Reshaping a minibinder for a UDP-N-acetylglucosamine acyltransferase

The target is UDP-N-acetylglucosamine acyltransferase from Actinoalloteichus.

Target sequence: MAGGGLVIGDRNVVREFTTINQGTATPTRVGDECYLMSGVHLGHDSTVGNRVTLASTVQVAGHCVVWDEANLGMGALLHQRSEVGPGAMVGMGAVVRRTVGAFTIAVGDPARTTGINEIGLRRQGCGDTAVEALAPLLRGTGPLPADGLPTRLADLLRSWVDRE

Starting binder sequence: MKRPISVEKASEYVARVRLGDAVFAMGLYPDGTVAISPIKTEDGAVHFEAEEFAEVWERVEEALA

Predicted structure:
């Protein structure tokens, strides 16, 4: 019960009425360069990576993991123990109950994947060839390509694939 | 140069924090909730570096103890 604390990294922006619950055994964590917009809640024992945007009124329940570069639209709700993959885009008002894949777009209640976040991939330095090579991985049908990706993105996706 | 920090207890669970020119409220509640509310900032938000957040936290805990 006693707080395991809260760790917030560098260059984070926190807006009005944001609340964060401390961890129970280890800290609730926010990495670097994140935006926690007005009315956001971050539940206990959750981890938010780097360069994540939690738009206004996003509610993250306990034990969630939000990976680097994810964008959660206004009013999105993450059910306890949900995982949002790197570069994922969660639509406004979406209700996430299951893992949202890396660089995918998920919308609705319950949230369902509707496509690949190509804009997000291009912001990471991908051209058309890299986007096409990644599609099998992002659709859950193939492997992470061995080369042809920007280094930071490749490392991030390797970490995602190897998560456990 | 790191920004100067000053902290003043405002109520049982809430402190008023000055971080450089920014002023905000920080609540540390018994159920483990941490609340952050800007009072006077350039853009309506509080901007933190990790060392600033850590020091603010320590001073708020001390002020509310």
């Amino acid at each position: 019960m006693a707080g395991g604390g809260l760790v917030i990294g560098d260059r984070n922006v926190v807006r009005e009425f944001t609340t964060i619950n401390q961890g129970t055994a280890t800290p609730t964590r926010v990495g670097d360069e994140c935006y926690l917009m007005s009315g956001v809640h971050l539940g206990h024992d959750s981890t938010v990576g780097n360069r994540v945007t939690l738009a206004s009124t996003v509610q993250v329940a306990g034990h969630c993991v939000v990976w680097d570069e994810a964008n959660l639209g206004m009013g999105a709700l993450l059910h306890q123990r949900s995982e949002v993959g790197p570069g994922a885009m969660v639509g406004m008002g979406a209700v996430v109950r299951r893992t949202v894949g890396a660089f995918t777009i998920a919308v609705g209640d319950p949230a369902r994947t509707t496509g690949i976040n190509e804009i997000g991939l291009r912001r990471q330095g991908c051209g058309d060839t890299a986007v096409e090579a990644l599609a099998p991985l992002l659709r859950g049908t193939g492997p992470l390509p061995a080369d042809g990706l920007p280094t930071r993105l490749a490392d991030l996706l390797r970490s995602w694939v190897d998560r456990e | 140069m790191k920004r100067p920090i000053s902290v003043e207890k405002a109520s049982e669970y809430v402190a008023r924090v000055r971080l450089g020119d920014a002023v905000f409220a920080m609540g540390l509640y018994p159920d483990g909730t941490v609340a952050i509310s800007p009072i006077k900032t350039e853009d309506g938000a509080v901007h933190f570096e990790a060392e600033e957040f850590a020091e603010v936290w320590e001073r708020v805990e001390e002020a509310l103890a």

All structures and binding changes here are computed predictions, not measurements.

We begin with V34H. The binder's V34 sits in its fourth strand, packing against target L6 and pairing backbone to backbone with target I20. Given this swap, the design is expected to fall far short of its parent, the starting binder, in binding the target. The model can no longer place it with confidence. A polar ring probably suits the spot beside a leucine much less well than a compact hydrocarbon does.

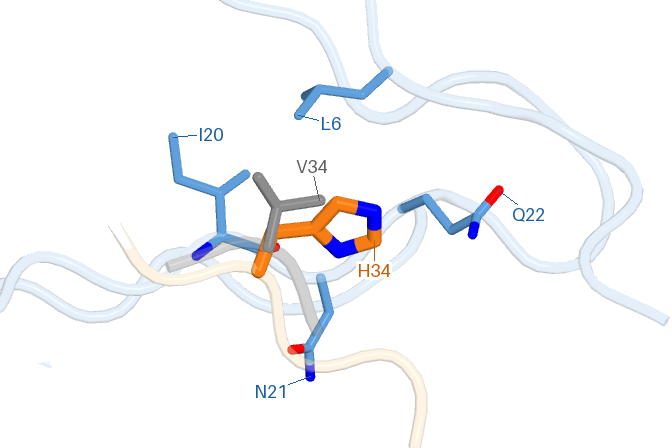
V34H with target L6, I20, N21 and Q22, the old side chain in gray, the new in orange and target residues in blue. Only one of the repeated predictions is pictured each time, with dashes for its possible hydrogen bonds; the text counts only contacts that most of the models share.

F48K changes the fifth strand, where the phenylalanine lies against target V14 and its backbone hydrogen-bonds to target R11 and N12. Following the swap, the complex shows impaired predicted binding. Again no reliable binding mode emerges. Lysine could make the same backbone bonds, so the likelier trouble is trading a broad nonpolar surface for a charge.

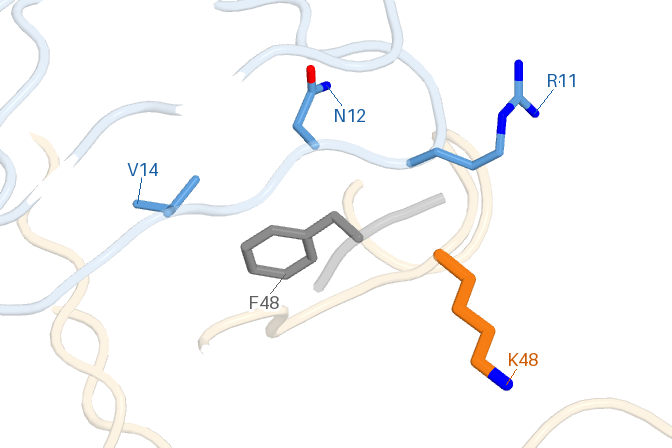
F48K beside target R11, N12 and V14.

M26F is in the third strand, where the methionine has no lasting contact with the target. If this swap is made, the binder is predicted to bind better. The phenylalanine makes no lasting contact either, so any benefit is presumably indirect, perhaps a firmer binder fold. This design becomes the parent.

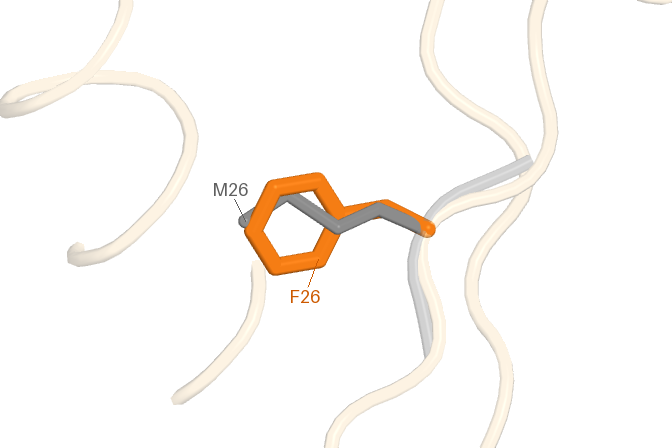
M26F, with no target residue near enough to draw.

The next design pairs S37L with P38A in the fourth strand. S37 only brushes target E16 and F17, while P38 rests against target R15 and E16. Given both swaps, it is expected to roughly equal the parent. A38 loses the proline's contacts and L37 grazes target T18 and T19. The binder shifts, with V34 replacing G32 as the backbone partner of target Q22, and new contacts may simply offset lost ones. Neither swap is kept.

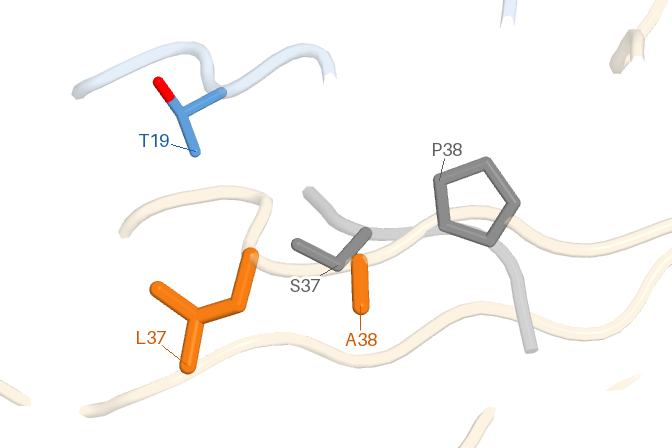
S37L and P38A near target T19, with the old binder laid onto the new pose.

D31L and I36V come together. D31, in a loop, just reaches target A2; I36, in the fourth strand, packs against target V14 and pairs with the backbone of target F17 and T18. Following these swaps, modelled binding is severely impaired, and both are dropped. L31 holds no contact, and V36 keeps V14 and T18 but loses the bond to F17. That may loosen the strand pairing, though either swap could be responsible.

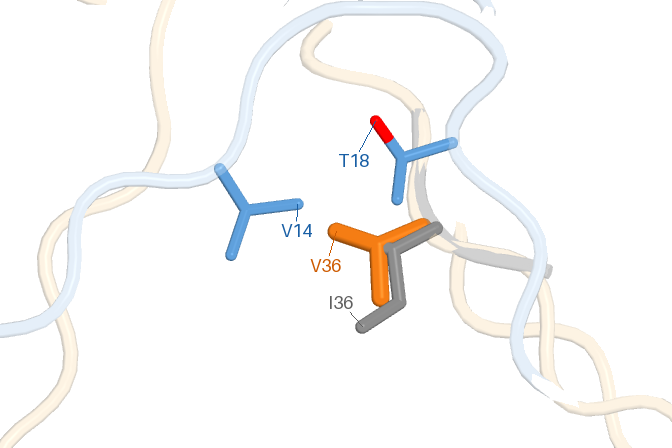
I36V with target V14 and T18.

W57Y alters the binder's helix, where the tryptophan lies against target L6 and Q22. With it made, the binder is predicted to bind better. Tyrosine gives up L6 but still packs against Q22 and now hydrogen-bonds to it. A ring tipped with a hydroxyl plausibly suits glutamine, offering both a flat face and a partner for the amide. The parent now carries M26F and W57Y.

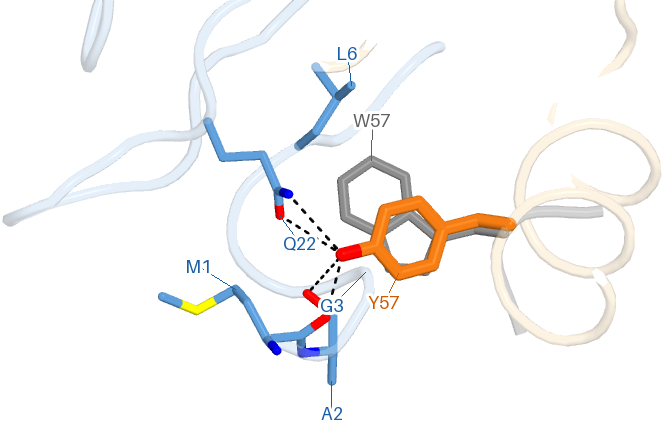
W57Y among target M1, A2, G3, L6 and Q22.

V56I changes the neighboring helix position, which has no regular contact with the target. Given this swap, the design is expected to fall short of the parent. Isoleucine does not engage the target either. Elsewhere, binder S37 loses a hydrogen bond to target F17 and binder G44 gains one to target R15, which leaves no clear explanation. V56 stays.

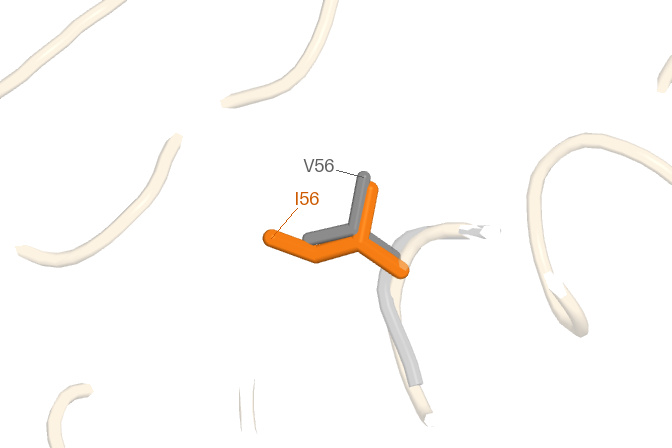
V56I, with no target residue close enough to show.

D43E lengthens a loop residue whose backbone hydrogen-bonds to target R15. Following the swap, predicted binding is greatly impaired, so it is discarded. The charge is unchanged and the backbone bond survives, although binder E49 stops packing against target R11. The contacts hardly account for so large a drop.

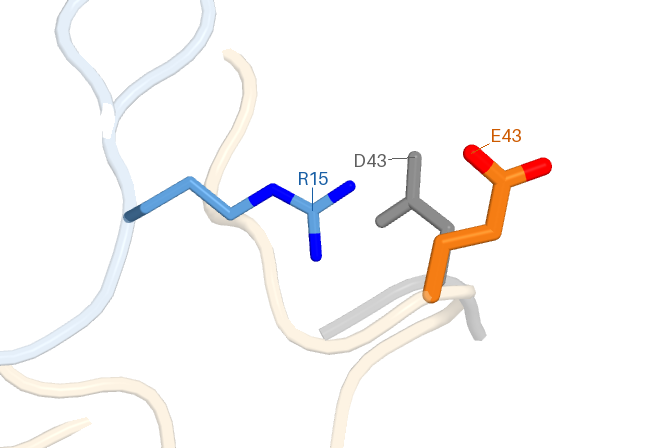
D43E next to target R15.

A50M and Y57F both lie in the helix. A50 sits against target G9 and makes backbone bonds to target G9 and D10, while Y57 packs against and bonds to target Q22. If both swaps are made, the binder is predicted to bind worse. M50 retains the alanine's contacts and adds target I8; F57 keeps its packing but has no hydroxyl to bond with. That fits a useful role for the hydroxyl, though the bulkier methionine may share the blame. The parent stands.

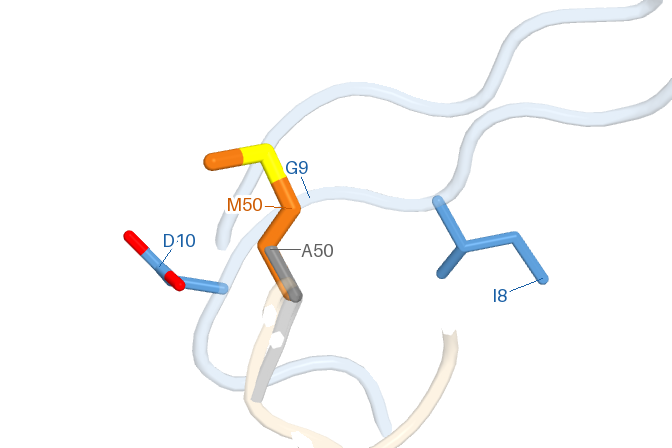
A50M with target I8, G9 and D10.

V34A and F53W change two residues that meet target L6. V34 also pairs with target I20, and F53, in the helix, also leans on target I8. Given the pair, the design is expected to fall far below the parent, and neither is retained. Its position on the target becomes uncertain. Alanine may leave a gap, tryptophan may crowd the patch, or both.

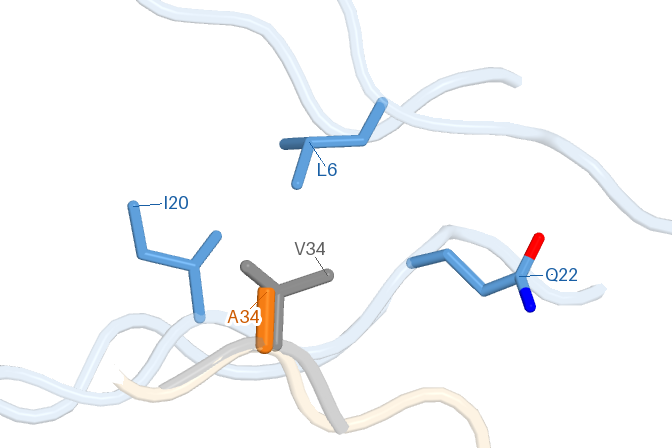
V34A with target L6, I20 and Q22.

V46A trims a fifth-strand residue that pairs with the backbone of target V14. Following the swap, the complex shows much poorer computed binding, and the valine stays. A46 keeps the pairing, but nearby binder F48 loses its bond to target N12 and its packing on V14. Branched side chains favor strands, so valine may hold this stretch in shape for its neighbors.

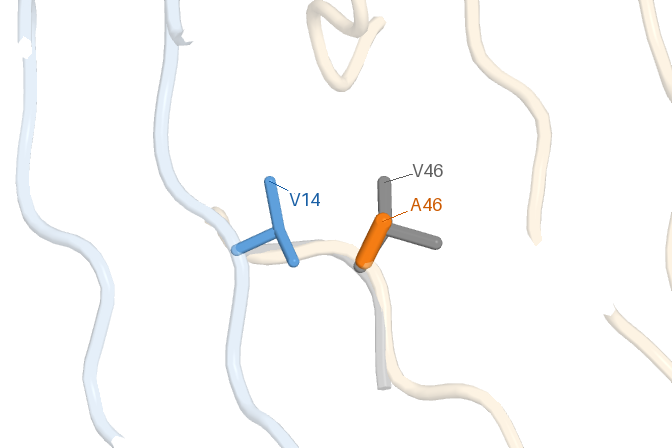
V46A opposite target V14.

V34L and I36M alter the fourth strand, where V34 meets target L6 and I20, and I36 meets target V14, F17 and T18. With both made, the binder is predicted to bind far worse. The strand slips in register: L34 now pairs with target Q22 and M36 with I20, and the packing on L6 and V14 is gone. The original beta-branched pair probably helps set the alignment. Both swaps are left behind.

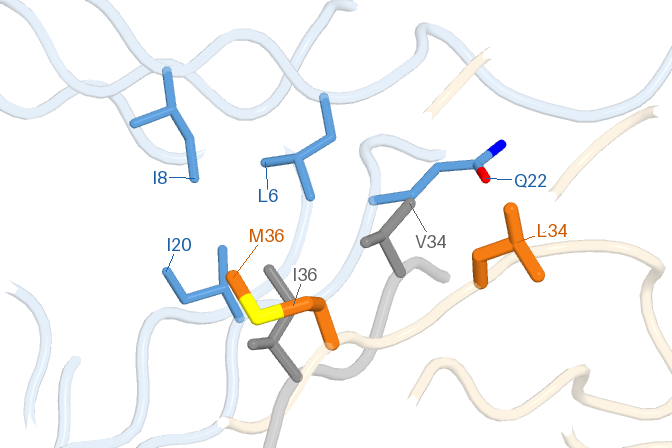
V34L and I36M with target L6, I8, I20 and Q22, the old binder laid onto the new pose.

G44L accompanies Y57K. G44, in a loop, skims target R15 and E16, and Y57 has its packing and hydrogen bond with target Q22. Given these swaps, the design is expected to fall well short of the parent, so neither carries forward. L44 takes over the backbone bond to R15 from binder D43, and K57 bonds to Q22 without packing against it. A hydrogen bond alone may not replace the ring, but losing a flexible loop glycine could also be costly.

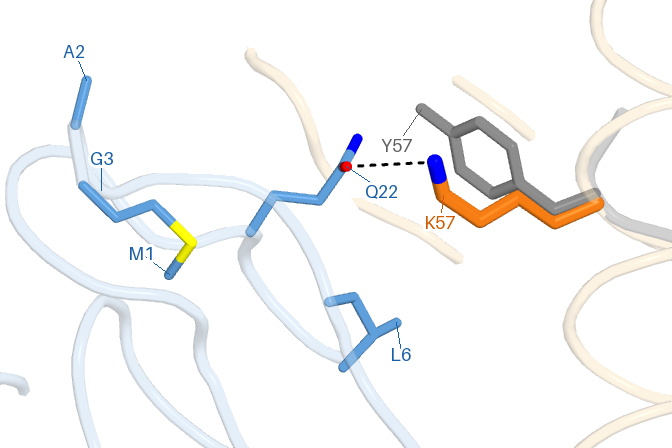
Y57K among target M1, A2, G3, L6 and Q22.

F53N replaces the helix ring that covers target L6 and I8. Following the swap, modelled binding is sharply impaired. Asparagine hydrogen-bonds to the backbone of target I8 and G9, but the nonpolar packing disappears, as do the bonds from binder A50 to G9 and binder S37 to target F17. New polar contacts appear to be poor payment for uncovering a hydrophobic patch, and F53 stays.

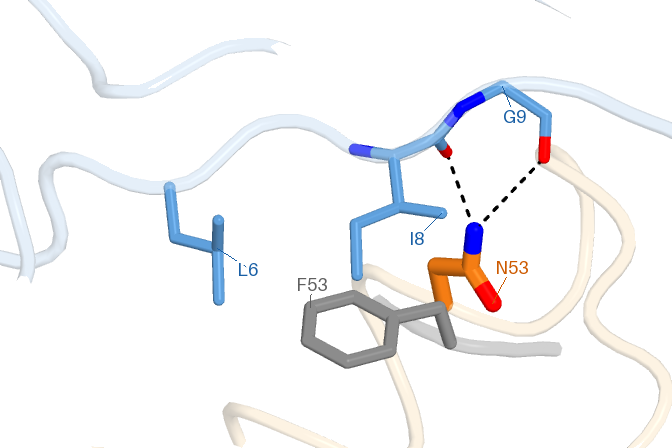
F53N with target L6, I8 and G9.

H47Q changes a fifth-strand residue resting on target V13. If it is made, the binder is predicted to bind much worse, and it is not adopted. Glutamine still reaches V13, but binder F48 comes off target V14, binder E49 comes off target R11, and the bond from binder S37 to target F17 goes. The histidine ring may help seat the whole strand.

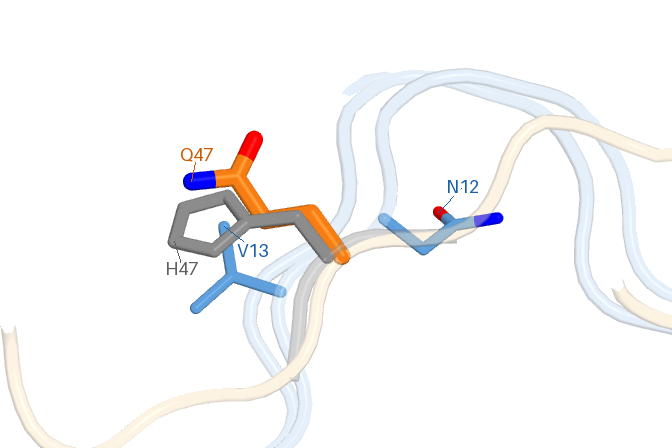
H47Q beside target N12 and V13.

A45F enlarges a loop residue that lightly touches target V13, V14 and R15. Given this swap, the design is expected to lag far behind the parent. The ring packs against target V13, R15, Y35 and M37, while binder D43 loses its bond to R15. Despite the wider contact, the bulk may push the loop out of a favorable position. The alanine remains.

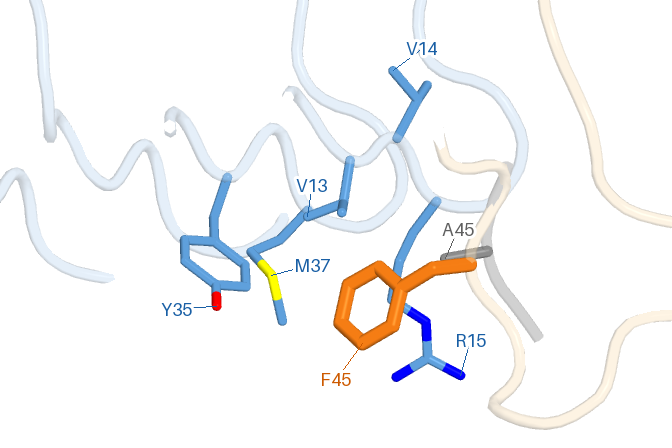
A45F with target V13, V14, R15, Y35 and M37.

I36L and V46D touch both pairing strands. I36 packs against target V14 and bonds to target F17 and T18, while V46 pairs with the backbone of V14. Following the swaps, predicted binding is heavily impaired, and both are dropped. The model finds no convincing placement. Each swap removes a beta branch and aspartate adds a charge near a nonpolar residue, but their effects cannot be separated.

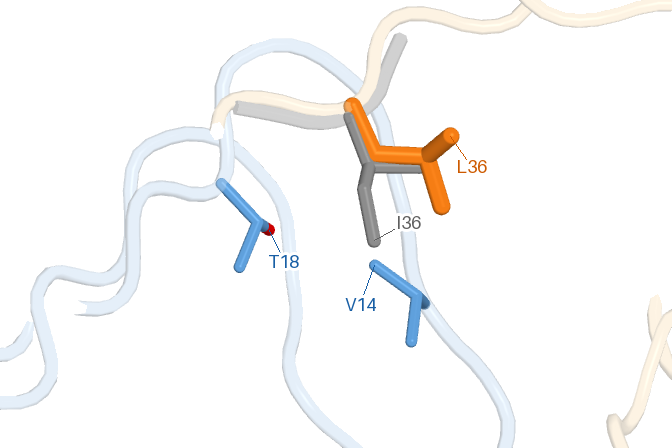
I36L with target V14 and T18, the variant laid onto the earlier design's pose.

S37N is combined with E52D. In this parent, S37 hydrogen-bonds to the backbone of target F17, while E52, in the helix, has no persistent target contact. If both are made, the binder is predicted to bind better. N37 keeps the bond and also packs against F17, and D52 stays clear of the target. Binder E49 gains a bond to the backbone of target R11, while binder D43 loses its bond to target R15. The amide's extra reach is an attractive explanation, but neither swap is tested alone. Both join the parent.

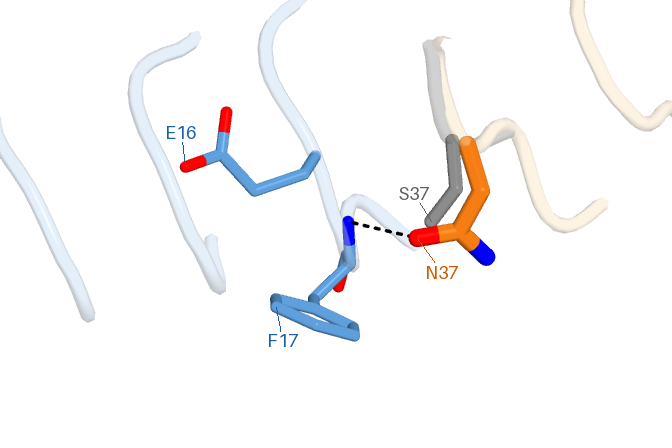
S37N beside target E16 and F17.

V34F comes with E49Q. V34 now packs against target L6 and Q22 and pairs with target I20. E49, in a loop, lies against target D10 and R11 and bonds to the R11 backbone, its charge close to the like charge of D10. Given these swaps, the design is expected to fall far short of the parent, and neither is kept. Q49 removes the repulsion and holds R11, though it stops packing on D10. F34 adds packing on I20, but binder Y57 loses Q22 entirely and binder G32 loses one bond to it. The large ring may be crowding out the tyrosine, though E49Q could contribute.

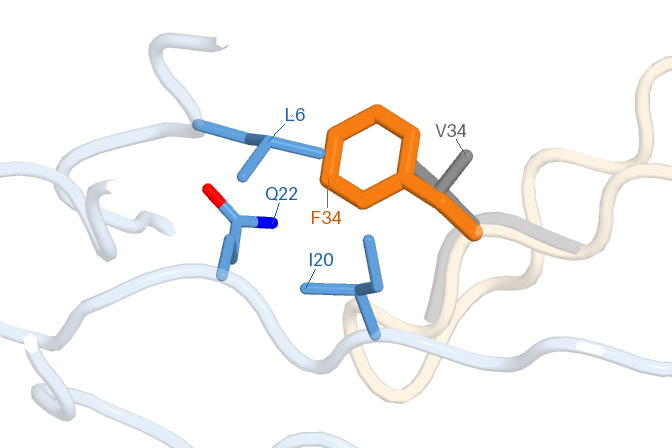
V34F with target L6, I20 and Q22.

The best design overall carries M26F, S37N, E52D and W57Y. It is predicted to bind far better than the starting binder, and its interface is modelled with confidence.

Final binder sequence: MKRPISVEKASEYVARVRLGDAVFAFGLYPDGTVAINPIKTEDGAVHFEAEDFAEVYERVEEALA

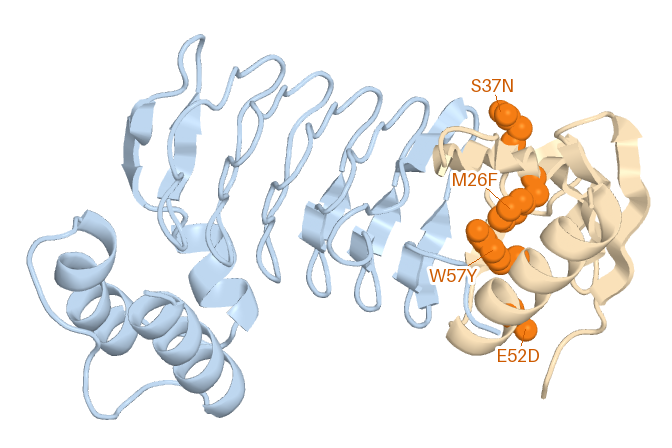
The final complex, with the target in pale blue, the binder in pale orange and side chains that differ from the start as orange spheres.

The predictions favor a binder that pairs two strands with this target's backbone: binder residues 32 to 37 along target F17 to Q22, and 46 to 48 along target R11 to V14. Beta-branched side chains are preferred at binder V34, I36 and V46. Every design changing one of them is predicted to bind far worse, although only V34H and V46A are tested alone. The nonpolar surface at target L6, I8 and V14 favors phenylalanine at binder 48 and 53, and target V13 prefers histidine to glutamine at binder 47.

At the edges, the predictions favor tyrosine at binder 57, which both packs against and bonds to target Q22, and, less certainly, asparagine at 37 against target F17. Away from the interface, phenylalanine is favored at binder 26. They argue against polar or charged replacements on the hydrophobic patch and against bulk at binder 45, and even conservative swaps at 43 and 56 score poorly. Extra contacts are no guarantee of better predicted binding when they disturb the ones already there.